Mutating an antibody Fv against prophage PssSM-02

The target was a protein from the Pseudomonas prophage PssSM-02, with the sequence: MSFIVINTSNNFDPIHQMEFATVDEADAHAREIVTTQPQAVVRTAQLINTYTAKVTVTSKPVQIVPDSPAS

The starting Fv, numbered sequentially along each chain, was: VH: QVQLVQSGAEVKKPGASVKVSCKASGYTFTNSAINWVRQAPGQGLEWMGEIQTSSDFKYYDEKFQGRVTMTRDTSISTAYMELSRLRSDDTAVYYCARAIEEDGHAMDYWGQGTTVTVSS VL: DIQMTQSPSFLSASVGDRVTITCRASQSVYIFLAWYQQKPEKAPKRLIYKASNLSSGVPSRFSGSGSGTEFTLTISSLQPEDFATYYCQQYLKYPLTFGQGTKLEIK

Predicted structure:
């Protein structure tokens, strides 16, 4: 399980690049942020899923009618 | 090309104020934060504070709280740092430095520096 | 505040040497550590961010490693233009703080 902290008032906060194993860790960080930045609005959240995609690109040569050799 | 160009050198008496400008070019100014860092002669780097250029959010180091004001004018892509009640130990080179969101607060481009001399 | 301590404060080395500079944080800064190079009378230049990411235009002989409280900057083969002062800086928490610097001089 992973928890994150969102400082909605400071897009540059490196907290946005961190994930925490427990809600208690995330909560502690959130509380510290608002203590040092009293005007900040900070949220905690739990991550549910990670989504990835596989893209396969195929190609076929454009078929042209070739000249056949005379038999 | 990202460039930060700062205002020229200043000589001040104790008790005065100084306002240093930092004009940005080569990128979208409002997608950044501007940090102010100073360096006294022969000394290391000392962070003063940060201003975000889109939201006007600011954070000052406690040592300068009450004496420093950081502002920005988005219409001319310029950040300002004003330090009041100058003392001789405020003599330093003052730098502005850019941070971008993906880099957090790490400062990727720096201005050339502005020398401020405070002498009685 | 998170205090950053560099070692050594002064280092003498020869062109071609492998050089390592250490930076310690008073509490964990995870990977949010940058390294800067500063030559006399010039602005600092960022070498490394996120502990190990090389900034654009920085030669590959520079590398960074570490996480948590201990970080290193390595120059694999010292060049004449690398003689400078090097600073580490944590950027996890306000106030942002620099190490005291490591002056690298020619032997």

Nothing was assayed, and all structures and binding effects here were predicted by a model.

Candidate 1. Mutating VH His105 to Trp, in CDR-H3, was predicted to leave the Fv a far weaker binder than the starting design. The histidine had rested against target Phe12 and Pro14, whereas the tryptophan variant could not be placed reliably. A double ring may have been too large for that space. The starting sequence remained the working design.

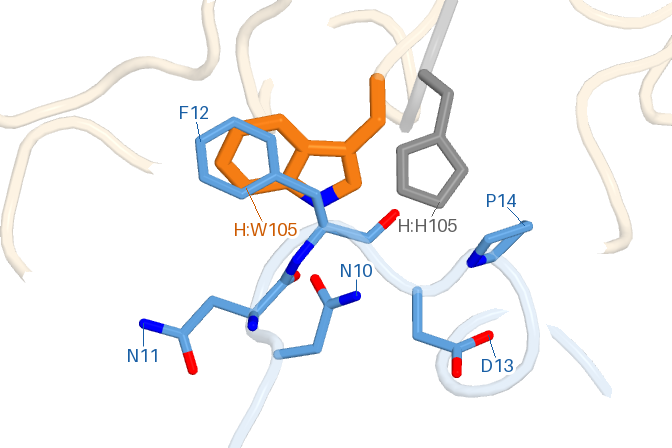
VH His105 to Trp, overlaid on the earlier pose, with the old side chain in gray, the new one in orange and target Asn10 through Pro14 in blue. These views use one predicted model apiece and draw its polar contacts as dashes; the discussion ignores those that don't recur across predictions.

Candidate 2. The Fv bearing VL Tyr94 to Arg, in CDR-L3, was modelled to engage the target less tightly than the working design did. Tyrosine had hydrogen-bonded to target Asn10 and lain against target Gln37, and arginine gave no dependable pose. A flexible, charged chain probably could not replace a flat ring with a firmly positioned hydroxyl, and tyrosine stayed.

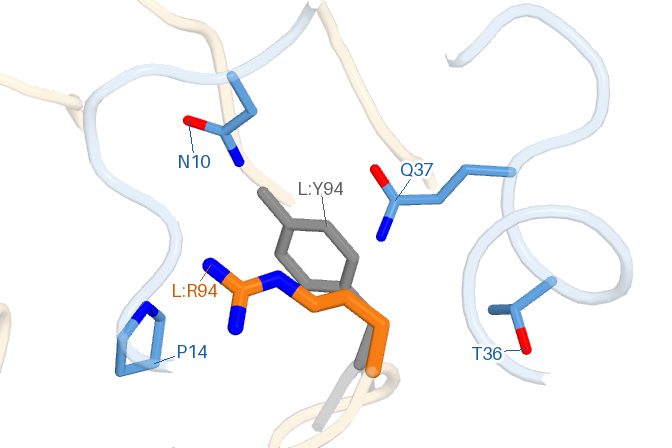
VL Tyr94 to Arg, with target Asn10, Pro14, Thr36 and Gln37.

Candidate 3. VH Ala99 to Tyr, in CDR-H3, pushed predicted binding downward and was dropped. Alanine had only grazed target Phe12, and with tyrosine the arrangement of the complex was uncertain. Crowding was a plausible cause, since a light contact need not mean there is room for a ring.

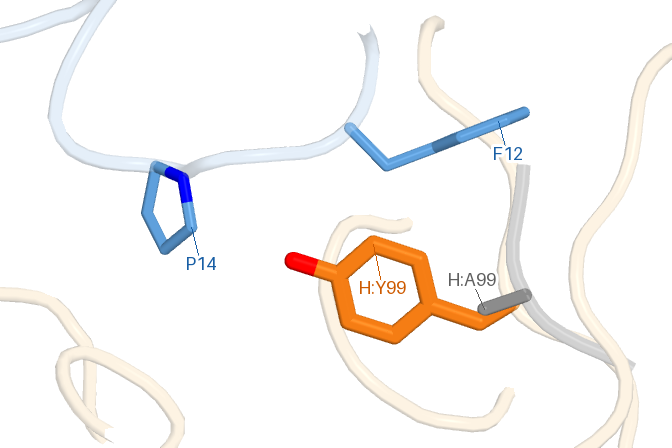
VH Ala99 to Tyr, with target Phe12 and Pro14.

Candidate 4. For VH Ser32 to Pro, in CDR-H1, the computation gave weaker binding. Serine had made only marginal contact with target Phe12, and the proline variant had no trustworthy pose to compare. Proline restricts the backbone and lacks an amide hydrogen, so it may have distorted the loop. Serine was retained.

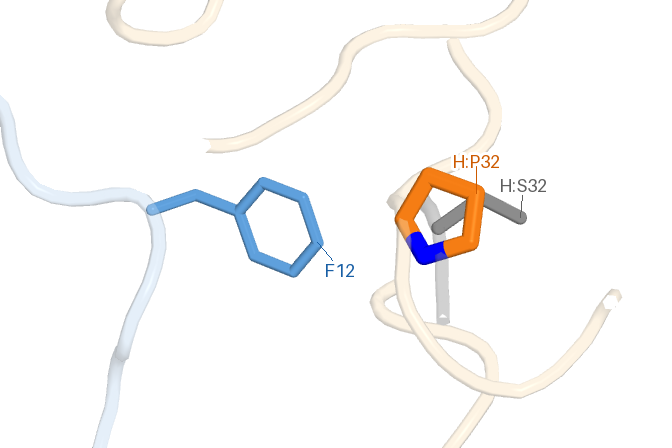
VH Ser32 to Pro, overlaid on the earlier pose, with target Phe12.

Candidate 5. The VL Lys50 to Gly variant, altered in CDR-L2, was expected to bind about as well as the working design. Lysine had hydrogen-bonded to target Gln17, while glycine made no lasting contact. That bond apparently contributed little, perhaps because water could satisfy both partners equally well. The mutation was not adopted.

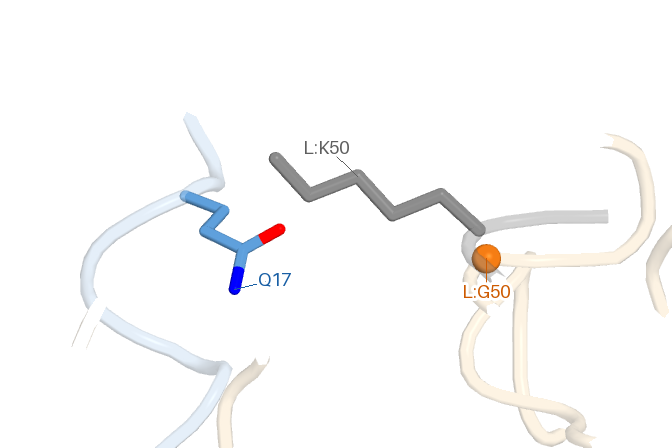
VL Lys50 to Gly, with target Gln17.

Candidate 6. Changing VL Lys50 to Gln was predicted to leave the Fv about as good a binder as before. Glutamine kept the hydrogen bond to target Gln17 without the positive charge. Taken with the glycine result, this suggested that neither charge nor bond mattered much here, and lysine stayed.

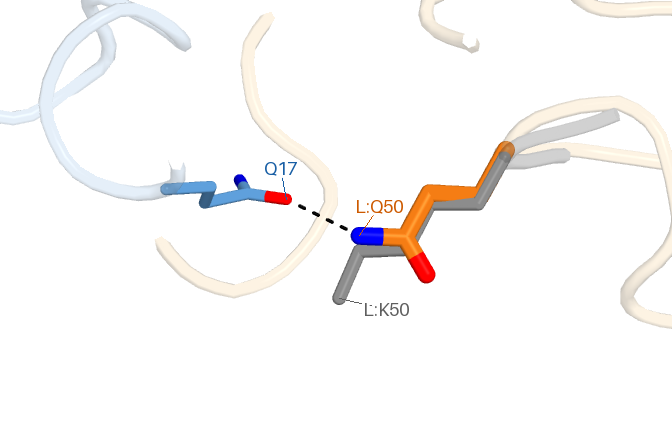
VL Lys50 to Gln, with target Gln17.

Candidate 7. The Fv bearing both VH Asn31 to Asp, in CDR-H1, and VL Leu92 to Phe, in CDR-L3, was modelled to engage the target more tightly than the working design did. VH residue 31 just brushed target Phe12 before and after. VL Leu92 had skimmed target Pro14 and Met18, whereas phenylalanine settled against Met18. Aromatic rings pair well with methionine, which offered a likely explanation, but neither mutation was tried alone and the new negative charge could also have contributed. Both entered the working design.

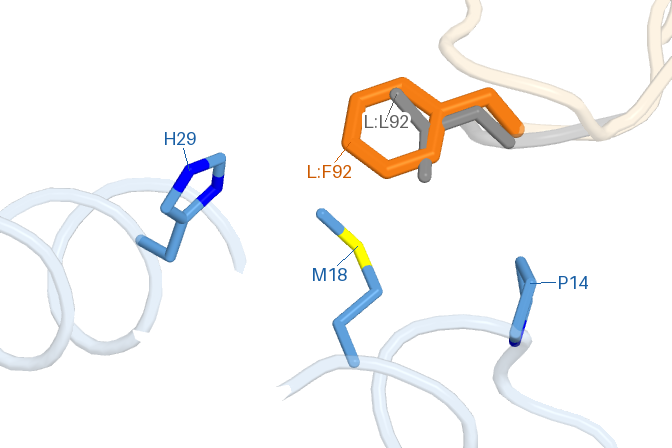
VL Leu92 to Phe, with target Pro14, Met18 and His29.

Candidate 8. VL Asn53 to Thr, in CDR-L2, left predicted binding basically where it was. Neither residue stayed in contact with the target, so exchanging one small polar side chain for another presumably had little to affect. The working design was unchanged.

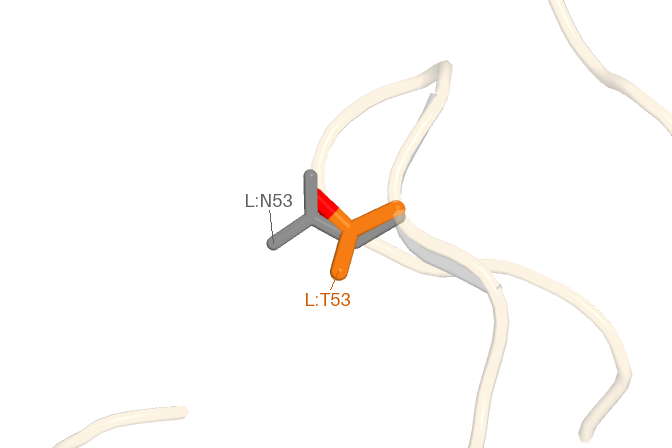
VL Asn53 to Thr, with no target residue near enough to be drawn.

Candidate 9. For VH Gly104 to Ala, in CDR-H3, the computed result was tighter binding. Glycine had made glancing contact with target Phe12 and Gln17, while alanine pressed against target Pro14. Hydrogen bonds also appeared between the VH Glu102 backbone and target Gln17, and between VH His105 and the backbone of target Phe12. The added methyl group may have filled a small gap beside the proline ring and steadied the loop. Alanine was carried forward.

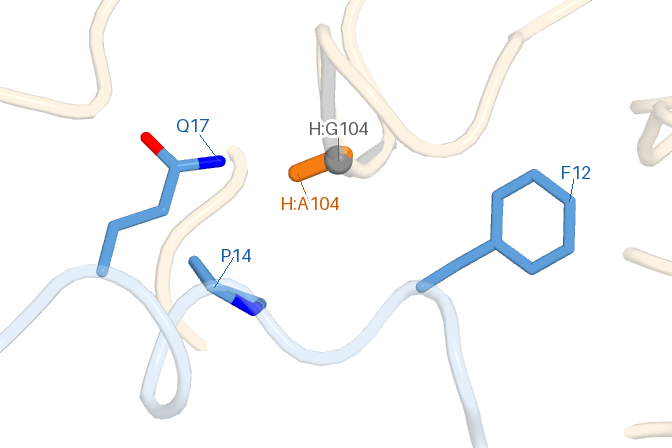
VH Gly104 to Ala, with target Phe12, Pro14 and Gln17.

Candidate 10. The VH Gln52 to Leu variant, altered in CDR-H2, was expected to bind more tightly than the working design. Glutamine had hydrogen-bonded to target Asn10 and leaned on Phe12; leucine gave up the bond and fitted against both of these loop residues. Nearby, VH Phe57 gained contact with target Gln37, and VH Tyr59 shifted from that residue to target Thr36. VH His105 lost its bond to the target backbone. Better nonpolar packing seemed to outweigh the lost hydrogen bonds, and leucine was kept.

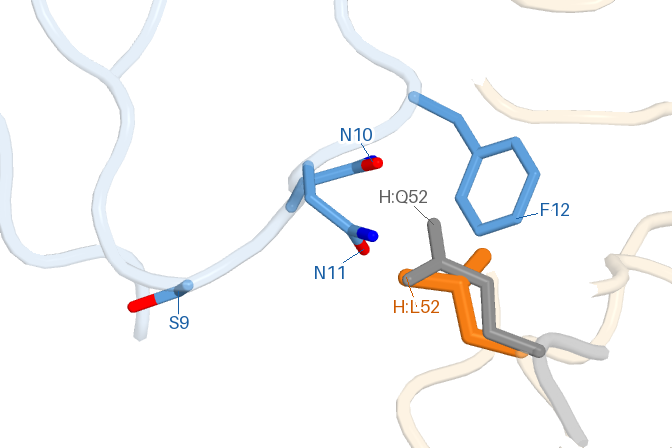
VH Gln52 to Leu, with target Ser9, Asn10, Asn11 and Phe12.

Candidate 11. Mutating VL Phe32 to Ala, in CDR-L1, was predicted to leave the Fv a far weaker binder. The ring had spanned target Pro14, Gln17 and Met18, but alanine reached only Pro14, and VH Phe57 also lost its contact with target Asn10. VL Tyr30 gained contacts with target Phe20 and Glu25, as did VH Tyr59 with target Gln37, yet these apparently could not make up for the missing ring. Phenylalanine stayed.

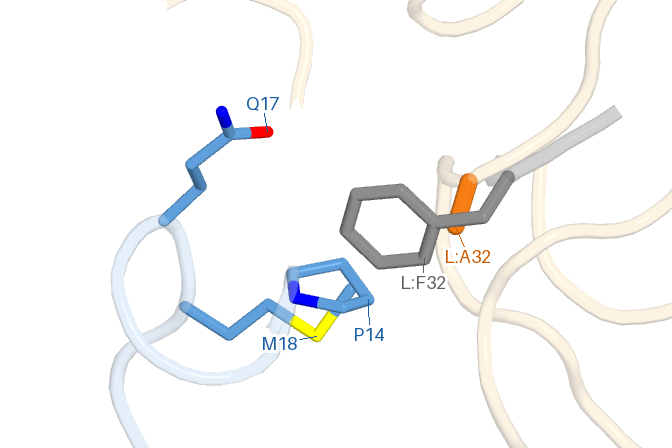
VL Phe32 to Ala, with target Pro14, Gln17 and Met18.

Candidate 12. The Fv bearing VH Tyr59 to Ile, in CDR-H2, was modelled to hold the target about as tightly as the working design did. Tyrosine had lain against target Thr36, whereas isoleucine met Gln37, and VH Phe57 picked up target Ser9. This looked like an even trade, and the mutation was not kept.

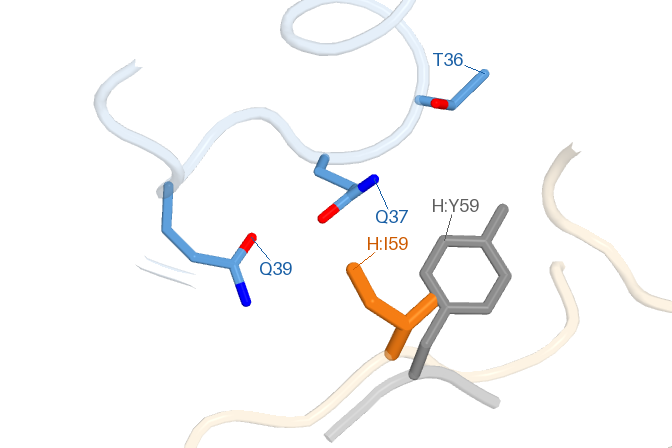
VH Tyr59 to Ile, with target Thr36, Gln37 and Gln39.

Candidate 13. VL Phe32 to Ile pushed predicted binding sharply downward. Like alanine, isoleucine retained target Pro14 but lost Gln17 and Met18. A new hydrogen bond from VL Tyr30 to target Glu25, and contacts of VL Phe92 with target Ile15 and His29, did not compensate. The site seemed to need the breadth of a ring as well as its nonpolar character, and phenylalanine again stayed.

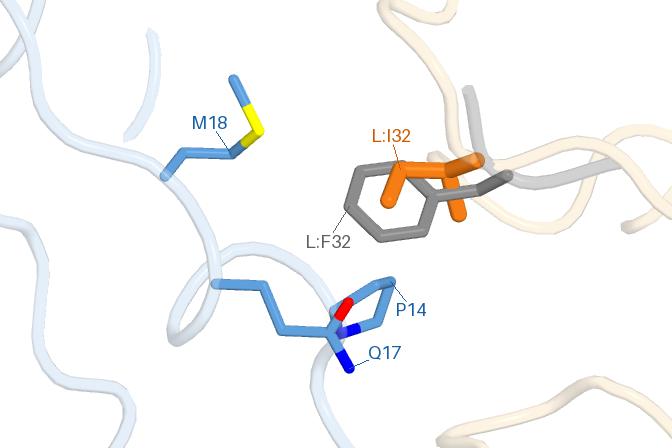
VL Phe32 to Ile, with target Pro14, Gln17 and Met18.

Candidate 14. For VH Ser32 to Leu together with VH Ala104 to Thr, the computation gave weaker binding. VH residue 32 still only brushed target Phe12, VH residue 104 still sat against target Pro14, and VL Phe92 gained target His29, so the contacts did not explain the loss. Either larger side chain might have strained its loop, but their effects could not be separated. Neither was kept.

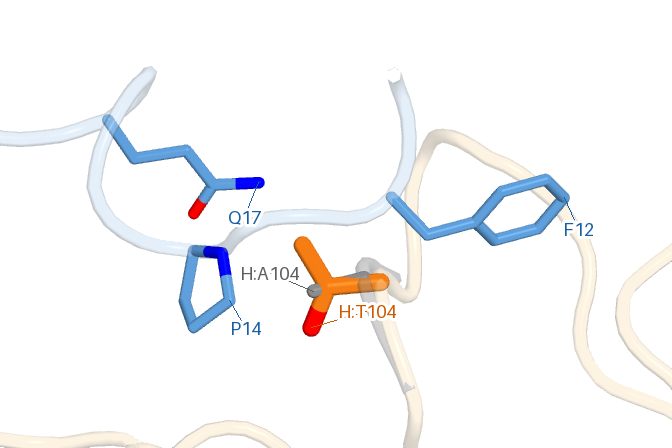
VH Ala104 to Thr, with target Phe12, Pro14 and Gln17.

Candidate 15. The VH Phe57 to Met variant, altered in CDR-H2, was expected to bind about as well as the working design. Phenylalanine had rested on target Asn10 and Gln37, while methionine scarcely reached Ser9 and Gln39. VH Tyr59 left target Thr36 and took over Asn10 and Gln37, which may have offset the loss. The working design stood.

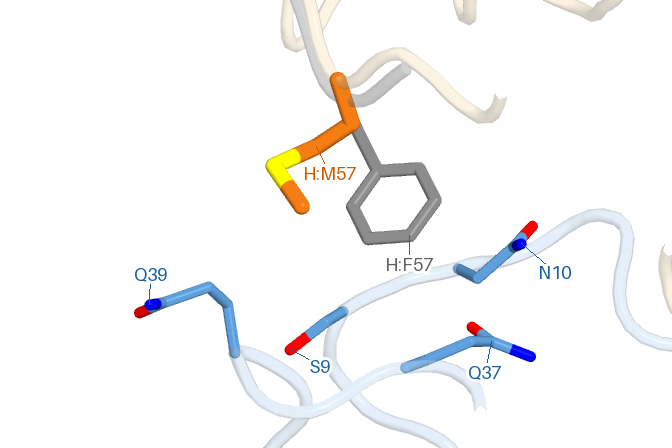
VH Phe57 to Met, with target Ser9, Asn10, Gln37 and Gln39.

The best design overall was candidate 10, which carried VH Asn31 to Asp, VH Gln52 to Leu, VH Gly104 to Ala and VL Leu92 to Phe. It was predicted to bind far better than the starting Fv, with moderate confidence in the modelled interface.

Its sequence was: VH: QVQLVQSGAEVKKPGASVKVSCKASGYTFTDSAINWVRQAPGQGLEWMGEILTSSDFKYYDEKFQGRVTMTRDTSISTAYMELSRLRSDDTAVYYCARAIEEDAHAMDYWGQGTTVTVSS VL: DIQMTQSPSFLSASVGDRVTITCRASQSVYIFLAWYQQKPEKAPKRLIYKASNLSSGVPSRFSGSGSGTEFTLTISSLQPEDFATYYCQQYFKYPLTFGQGTKLEIK

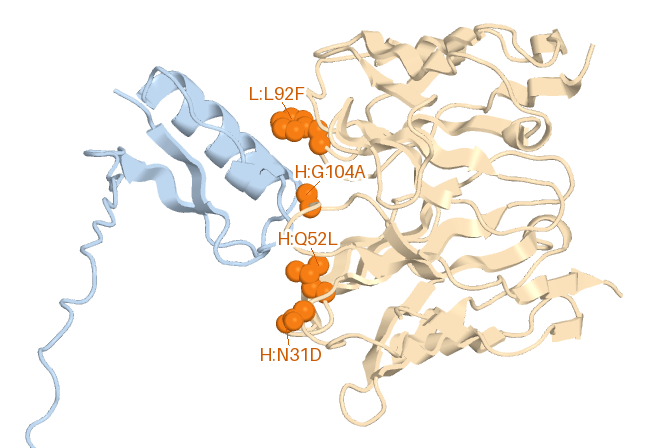
The whole final complex, with the target in pale blue, the Fv in pale orange and the side chains that differ from the start as orange spheres.

Overall, the predictions favored close, largely nonpolar packing along the target from Asn10 to Met18. They preferred a broad aromatic ring at VL 32 across target Pro14, Gln17 and Met18, leucine at VH 52 against target Asn10 and Phe12, and a small alanine at VH 104 against target Pro14. VH His105 and VL Tyr94 each outperformed the one replacement tried, while VL Phe92 and VH Asp31 were supported only as a pair. The final model also retained a hydrogen bond from VH Glu101 to target Asn11 and a salt bridge from VL Lys93 to target Glu32, though neither was probed.

VL 50, VL 53, VH 57 and VH 59 tolerated the changes tried without benefit. The predictions argued most strongly against alanine or isoleucine at VL 32 and tryptophan at VH 105. They also disfavored tyrosine at VH 99, proline at VH 32, arginine at VL 94, and the pairing of leucine at VH 32 with threonine at VH 104.